Q: The target is the tRNA(Arg) A34 adenosine deaminase TadA from Nocardiaceae: MIKGEETHLRRAISLAEHAGRDGNRPFGAVIVDAGGATIAEGRNEVTSTGVVTAHAELVAITAAIDVGNGAELTGAAIYASGEPCPMCSAAIVWAGITRVVFGAAEPDFTAIIGGHPRFTLRCTEVLRSSDASITVSGPNLDDEALAPFRRHAVQIRRS

The starting design is an 85-residue minibinder: MSLLEKLRRLARRMAKVLGSSPEITKSMTKVMEEAAKNGELTEEMVRKIGEEMKTMNPVQRRRTKHKVLFGVSQAELAAEAAAAQ

In silico complex, binder last:
Amino acid sequence: MIKGEETHLRRAISLAEHAGRDGNRPFGAVIVDAGGATIAEGRNEVTSTGVVTAHAELVAITAAIDVGNGAELTGAAIYASGEPCPMCSAAIVWAGITRVVFGAAEPDFTAIIGGHPRFTLRCTEVLRSSDASITVSGPNLDDEALAPFRRHAVQIRRS
Amino acid sequence: MSLLEKLRRLARRMAKVLGSSPEITKSMTKVMEEAAKNGELTEEMVRKIGEEMKTMNPVQRRRTKHKVLFGVSQAELAAEAAAAQ
């Protein structure tokens, strides 16, 4: 992870905590353009909206377009609290995003919150299968990145 | 009713329609109040927003939600930067 990127990844983790409090799975994402400006944010909305594809990363990519920052997606970086699933990894490629930074790796957060069906195909495998040149950093921030998943697991057990 | 009270009511309606949290509602209210104080948000604009919300289709709701949430996030970042000076 490059110096200064921690702030963006911590914002994505904060969005994940908000998603968890709303009863969604605890995932957040932030998109930052090549100049370092935040151009969109997203959090998981699957449960609250009933939209099965409303993952944090996909919500953030759509939000960039909705707020008028669609042109800035090319060459942008995405900061994801959890490792992107195959769907979101493909969307990252098509958005023209060239850098992915994630907090919790998929095996680690799935060990905490579960979830089925589950893909074994990892983010880097999806990205590598494309002709895009995309750099990846993850996992990052260790237990700080895992905290929203642990809090969500406790919340579900109590309900 | 005062413009301030109209803004507070609009912010609550927007939050309900858009599914926003109480925290986001408070932040939206602050941003709208500052815009009104600066002359950037008028009674006519508030009335038009209220009318538009009555007829929003799902795509319009999504776009409006994203614009509102982004605006709140940007205002929070600006406030944090000012406090750090």

How does it sit on the target?

A: All structures and effects on binding here are computed predictions, not measurements. The binder's fourth helix supplies most of the contacts. Its Arg62, Arg63, His66 and Lys67 gather around Asp66 on a target helix, and its Lys65 pairs with target Glu45. Further along, binder Phe70 and Ser73 reach a target strand. From the binder's second helix, Glu23 forms a salt bridge with target Arg21.

Q: Binder Ser73 hydrogen-bonds to Glu41 on that target strand. What does S73R do?

A: Predicted binding is improved, and this candidate becomes the parent sequence, the one that later mutations are made on and compared with. Arg73 forms a salt bridge with target Glu41 and lies against target Arg11. The new charge pair seems to outweigh any repulsion between the arginines.

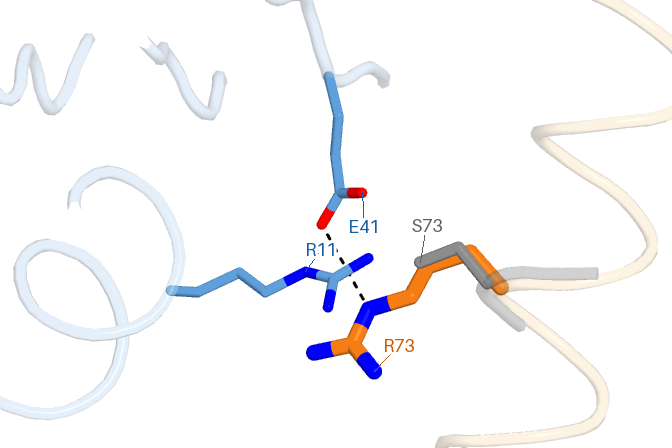
S73R beside target Arg11 and Glu41, with the old side chain gray, the new one orange and target residues blue. The close-ups each come from a single predicted structure, whose polar contacts are dashed; the description keeps to bonds found in a majority of the models.

Q: With Arg73 now touching target Arg11 and Glu41, how does R73P fare?

A: It ranks far lower, and the binder cannot be placed reliably. Proline removes the charge and lacks the backbone amide hydrogen a helix uses, so it may both lose the salt bridge and distort the fourth helix.

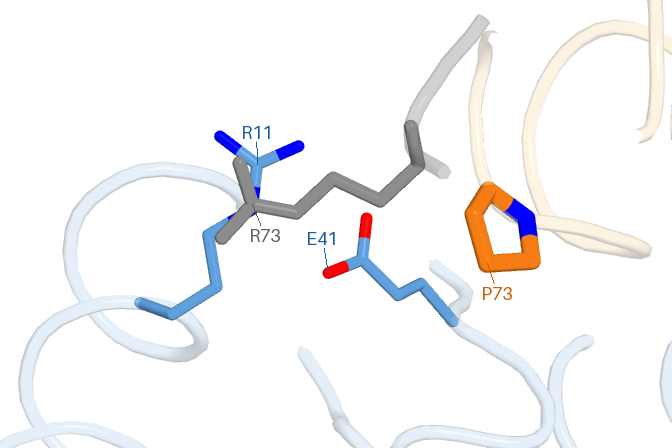
R73P laid onto the parent's pose, with target Arg11 and Glu41.

Q: Binder Glu23 contacts target His18 and Arg21, while binder Gln74 hydrogen-bonds to the backbone of target Thr38. What about E23R with Q74F?

A: Predicted binding is greatly reduced, with no dependable pose to inspect. A positive charge facing target Arg21 is a plausible cause, but its effect cannot be separated from that of Q74F.

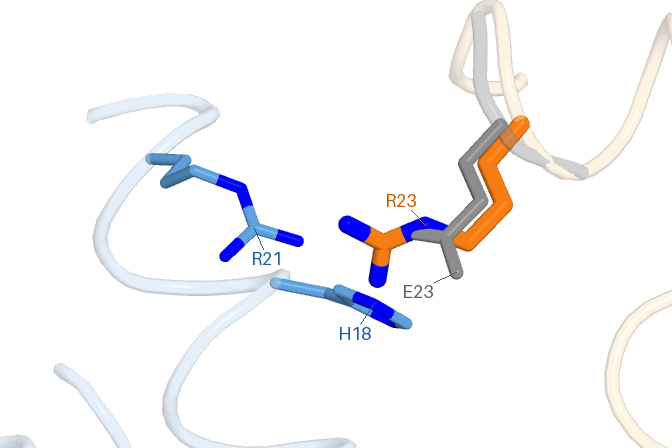
E23R overlaid on the parent's pose, near target His18 and Arg21.

Q: Ile24, in the binder's second helix, only grazes target Arg43. What happens with I24D?

A: This candidate ranks far higher, so I24D joins S73R in the parent sequence. Asp24 makes a salt bridge with target Arg43. A carboxylate presumably suits this charged neighbour much better than a hydrocarbon side chain does.

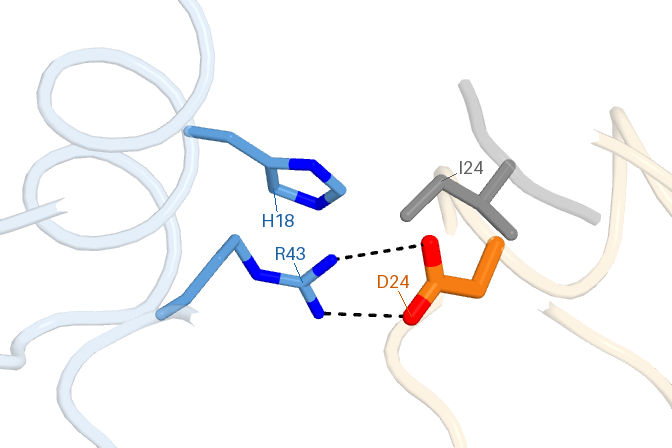
I24D with target His18 and Arg43.

Q: Next door, binder Glu23 rests against target His18 and pairs with target Arg21. How does E23T compare?

A: It ranks far below the parent. Thr23 holds no lasting contact with the target, and the bonds from binder Ser21 to target His18 and from binder Asp24 to target Arg43 also disappear. The long, charged glutamate may help position this whole patch.

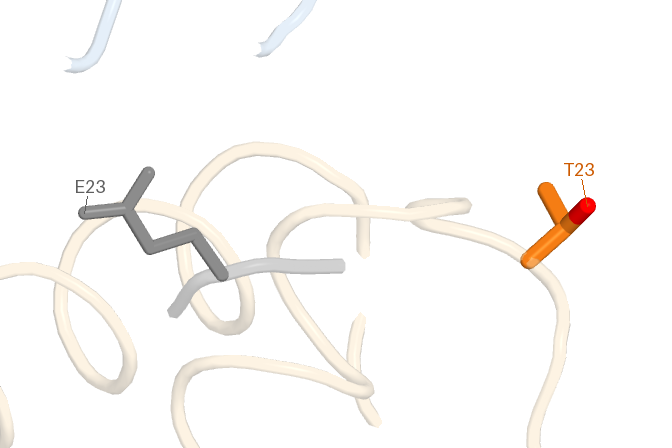
E23T with the old binder laid onto the new pose and no target residue close enough to draw.

Q: Binder Asp24 and Arg73 form salt bridges with target Arg43 and Glu41, respectively. What if D24E and R73N come together?

A: Predicted binding is sharply reduced, and the arrangement of the complex becomes uncertain. Glu24 keeps its charge but is longer, while Asn73 is short and neutral. Either could upset a salt bridge, and this candidate does not tell which matters more.

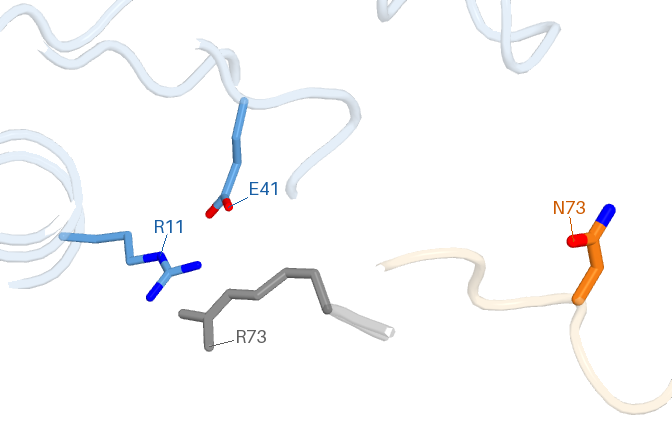
R73N superimposed on the parent's pose, with target Arg11 and Glu41.

Q: What does E23S do to the glutamate that meets target His18 and Arg21?

A: The candidate ranks lower. Ser23 hydrogen-bonds to target Asp22, and binder Ser21 trades target His18 for target Asp22 and Arg43. These neutral hydrogen bonds apparently fall short of replacing the salt bridge to target Arg21.

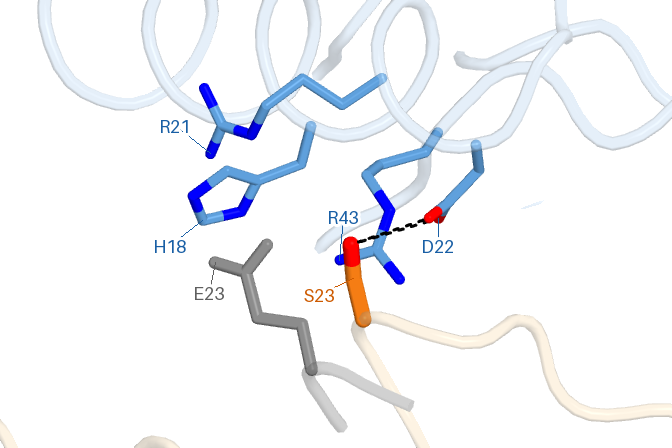
E23S among target His18, Arg21, Asp22 and Arg43.

Q: On the fourth helix, binder Phe70 lies against target Ile39 and Val67. How does F70V rank?

A: Far lower. Val70 only brushes target Val67 and does not reach target Ile39, while binder Arg73 loses its close packing with target Glu41. Valine is hydrophobic too, but probably too small to span this patch between strand and helix.

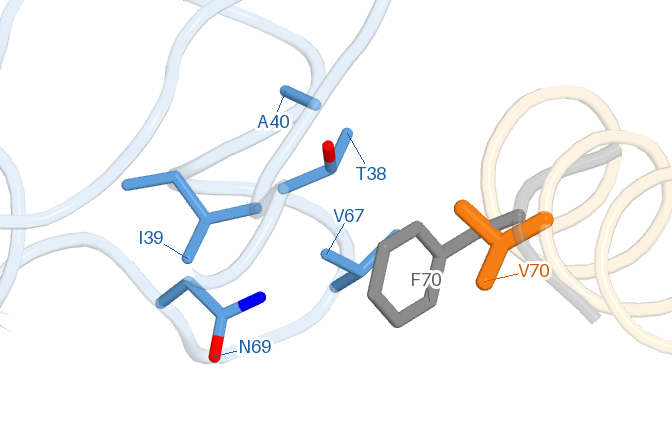
F70V with target Thr38, Ile39, Ala40, Val67 and Asn69.

Q: Ser21, in a binder loop, hydrogen-bonds to target His18. What is the effect of S21Q?

A: Predicted binding is reduced. Gln21 settles against target Asp22 and gives up the bond to target His18. Its longer side chain may carry the polar group past that partner.

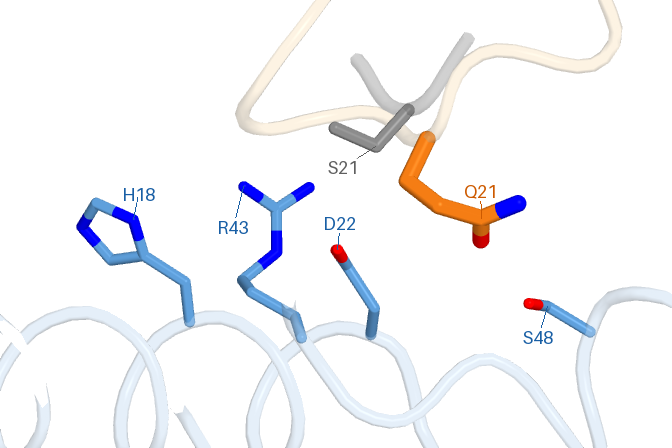
S21Q with target His18, Asp22, Arg43 and Ser48.

Q: And D24L, which replaces the aspartate paired with target Arg43?

A: That candidate ranks lower. Leu24 finds no stable partner, and binder Ser21 and Glu23 lose their respective bonds to target His18 and Arg21. As with the original isoleucine, a nonpolar side chain seems a poor match for this charged spot.

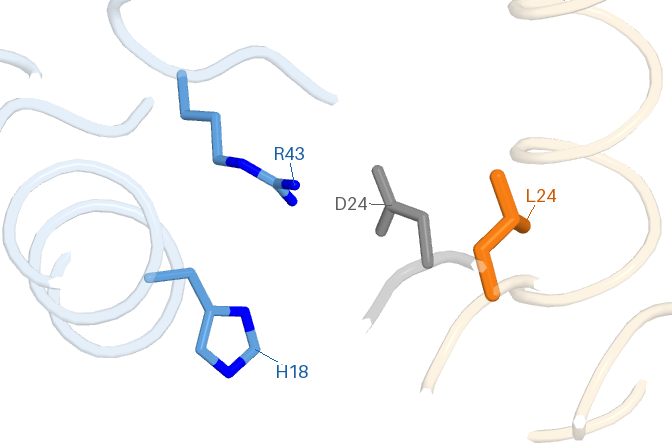
D24L beside target His18 and Arg43.

Q: Binder His66 touches target Ala63 and hydrogen-bonds to target Asp66, and binder Arg73 meets target Arg11 and Glu41. What comes of H66K plus R73W?

A: A large reduction in predicted binding, with no trustworthy placement of the binder. Tryptophan cannot form a salt bridge with target Glu41, and lysine lacks histidine's compact ring. Either mutation, or both, could be responsible.

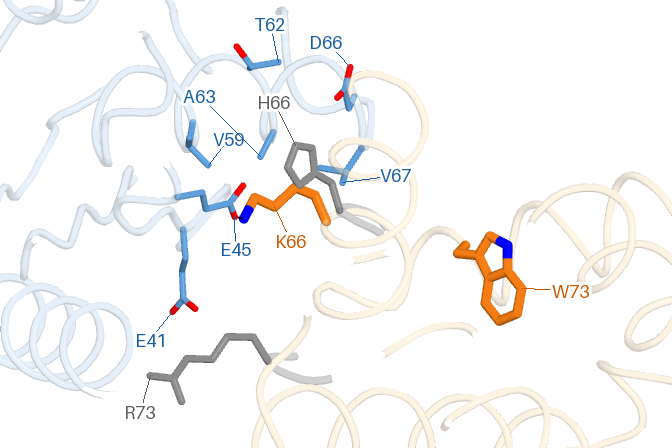
H66K and R73W, with target Glu41, Glu45, Ala63 and Asp66 among the residues drawn.

Q: How about H66Q alone, at the histidine that sits on target Ala63 and Asp66?

A: It ranks below the parent. Gln66 still touches both residues but makes no hydrogen bond to target Asp66, and binder Lys65 loses its salt bridge with target Glu45. Filling the space seems insufficient, and the rigid ring may aim its hydrogen bond better than a flexible amide can.

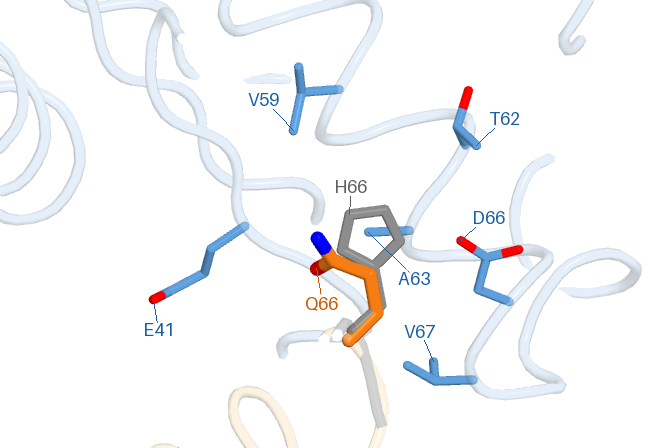
H66Q with target Glu41, Val59, Thr62, Ala63, Asp66 and Val67.

Q: Binder Asp24 pairs with target Arg43, whereas Leu41, in a binder loop, has no regular target contact. What about D24L together with L41F?

A: Predicted binding is greatly reduced. Neither new side chain engages the target, and the salt bridge to target Arg43 is gone. The drop is larger than for D24L alone, which suggests an added cost from L41F, though the contacts do not explain it.

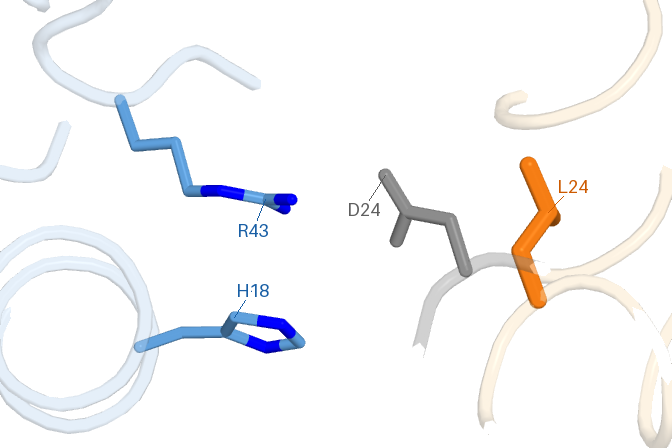
D24L, from the candidate also carrying L41F, with target His18 and Arg43.

Q: In the loop before the binder's second helix, Ser20 has no steady partner and Ser21 bonds to target His18. How do S20M and S21D fare together?

A: The candidate ranks higher, and both mutations enter the parent sequence. Asp21 keeps the hydrogen bond to target His18 and adds a salt bridge to target Arg43, despite lying against the negatively charged target Asp22. Met20 makes no lasting target contact. That points toward S21D as the likelier contributor, but neither mutation is seen alone.

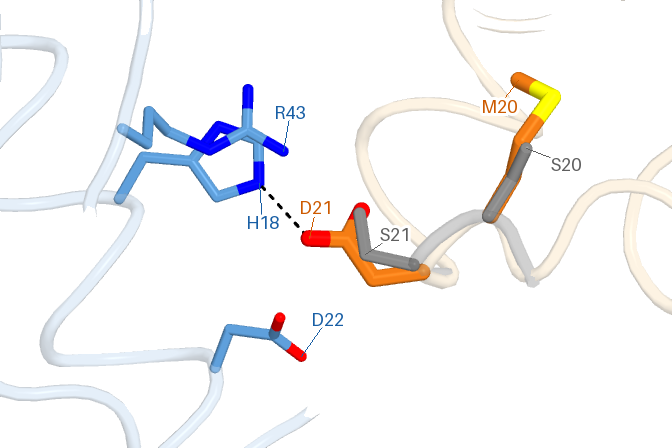
S21D and S20M with target His18, Asp22 and Arg43.

Q: In this parent, Glu23 still meets target His18 and Arg21, and His66 meets target Ala63 and Asp66. What follows from E23N with H66Y?

A: The pair ranks far lower. Asn23 loses hold of the target, while Tyr66 keeps the packing, reaches target Val59 and hydrogen-bonds to target Glu45 in place of target Asp66. Losing the glutamate could account for the drop, in line with E23T and E23S, but the tyrosine's own effect is unknown.

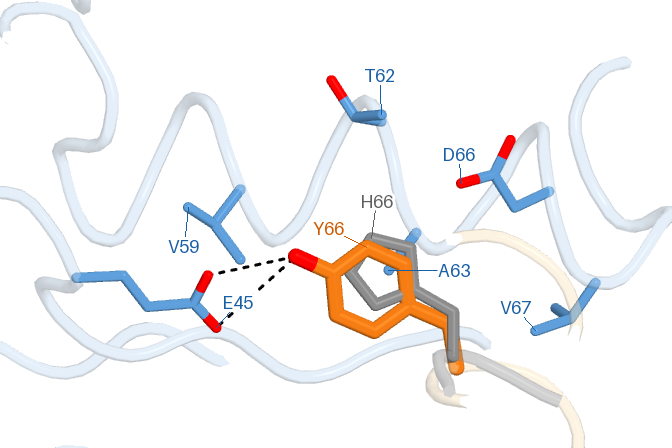
H66Y with target Glu45, Val59, Thr62, Ala63, Asp66 and Val67.

Q: Suppose H66K is combined with F70V, changing the histidine on target Ala63 and Asp66 and the phenylalanine on target Ile39 and Val67?

A: Predicted binding is much reduced, and no clear pose emerges. F70V alone carries a large cost in the previous parent, so it may be enough here. The lysine's share remains unresolved.

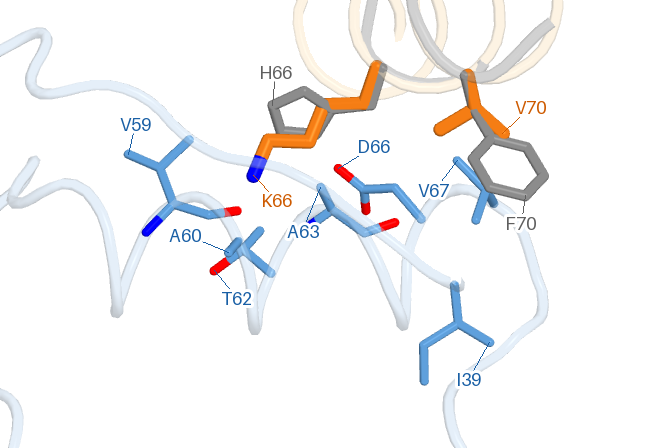
H66K and F70V laid onto the parent's pose, with target residues including Ile39, Ala63, Asp66 and Val67.

Q: Binder Asp21 and Asp24 both pair with target Arg43, and Asp21 also touches target His18 and Asp22. Where does D21Q with D24N rank?

A: Far below the parent. Gln21 merely rests against target Asp22, Asn24 hardly reaches target Arg43, and binder Glu23 switches its salt bridge from target Arg21 to Arg43. A single acid seemingly cannot satisfy both arginines.

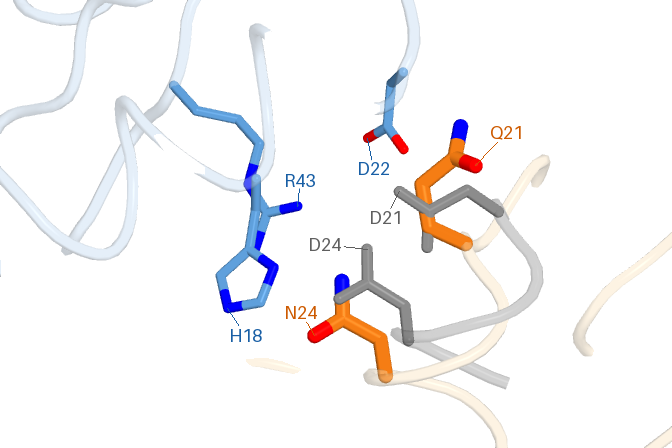
D21Q and D24N with target His18, Asp22 and Arg43.

Q: Binder Lys67, on the fourth helix, leans on target Val67. What does K67N change?

A: Predicted binding is essentially unchanged, so the parent sequence keeps its lysine. Asn67 still touches target Val67 and adds a hydrogen bond to the backbone of target Asp66. The positive charge here appears dispensable.

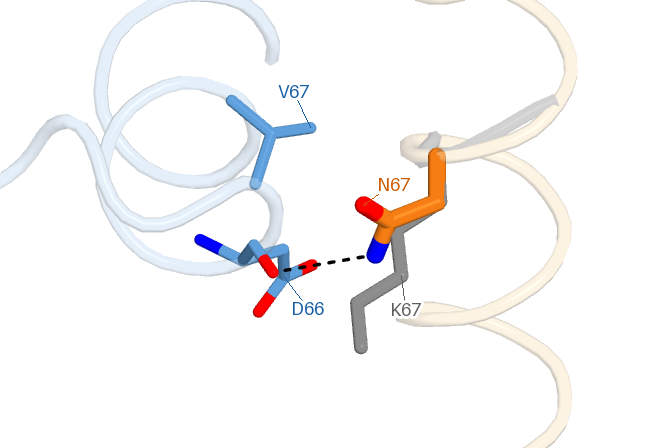
K67N beside target Asp66 and Val67.

Q: Which candidate ranks highest overall?

A: The one carrying S20M, S21D, I24D and S73R. It ranks far higher than the start, and its interface is predicted with confidence. Its sequence is: MSLLEKLRRLARRMAKVLGMDPEDTKSMTKVMEEAAKNGELTEEMVRKIGEEMKTMNPVQRRRTKHKVLFGVRQAELAAEAAAAQ

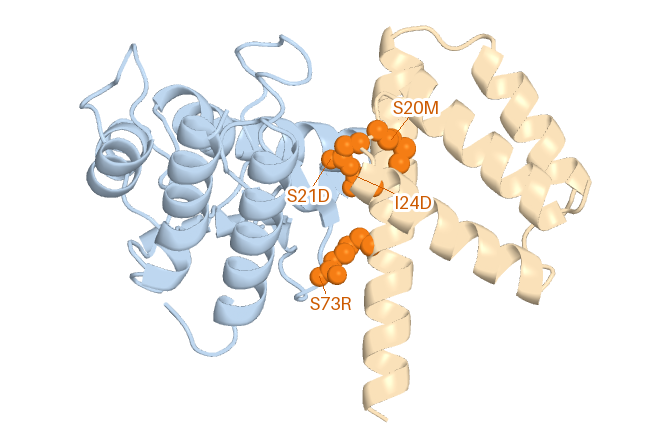
The whole final complex, with the target pale blue, the binder pale orange and side chains that differ from the start as orange spheres.

Q: What does this target want from a binder?

A: The predictions favor an acidic patch around the start of the binder's second helix. Glu23 pairs with target Arg21, Asp24 pairs with target Arg43, and Asp21, favored in combination with Met20, links target His18 and Arg43.

On the fourth helix, they favor basic residues facing the target's acids, together with two rings. Binder Arg73 pairs with target Glu41, binder His66 packs and hydrogen-bonds at target Asp66, and binder Phe70 covers target Ile39 and Val67. Binder Arg62, Arg63 and Lys65 add salt bridges to target Asp66 and Glu45, though no mutation tests them. Binder position 67 accepts lysine or asparagine.

In the binder, the predictions argue against short neutral residues at 23, nonpolar ones at 24, glutamine at 21 or 66, a small side chain such as valine at 70, and proline at 73. They favor keeping both the acidic patch and the fourth helix engaged, since a single mutation in either can greatly reduce predicted binding.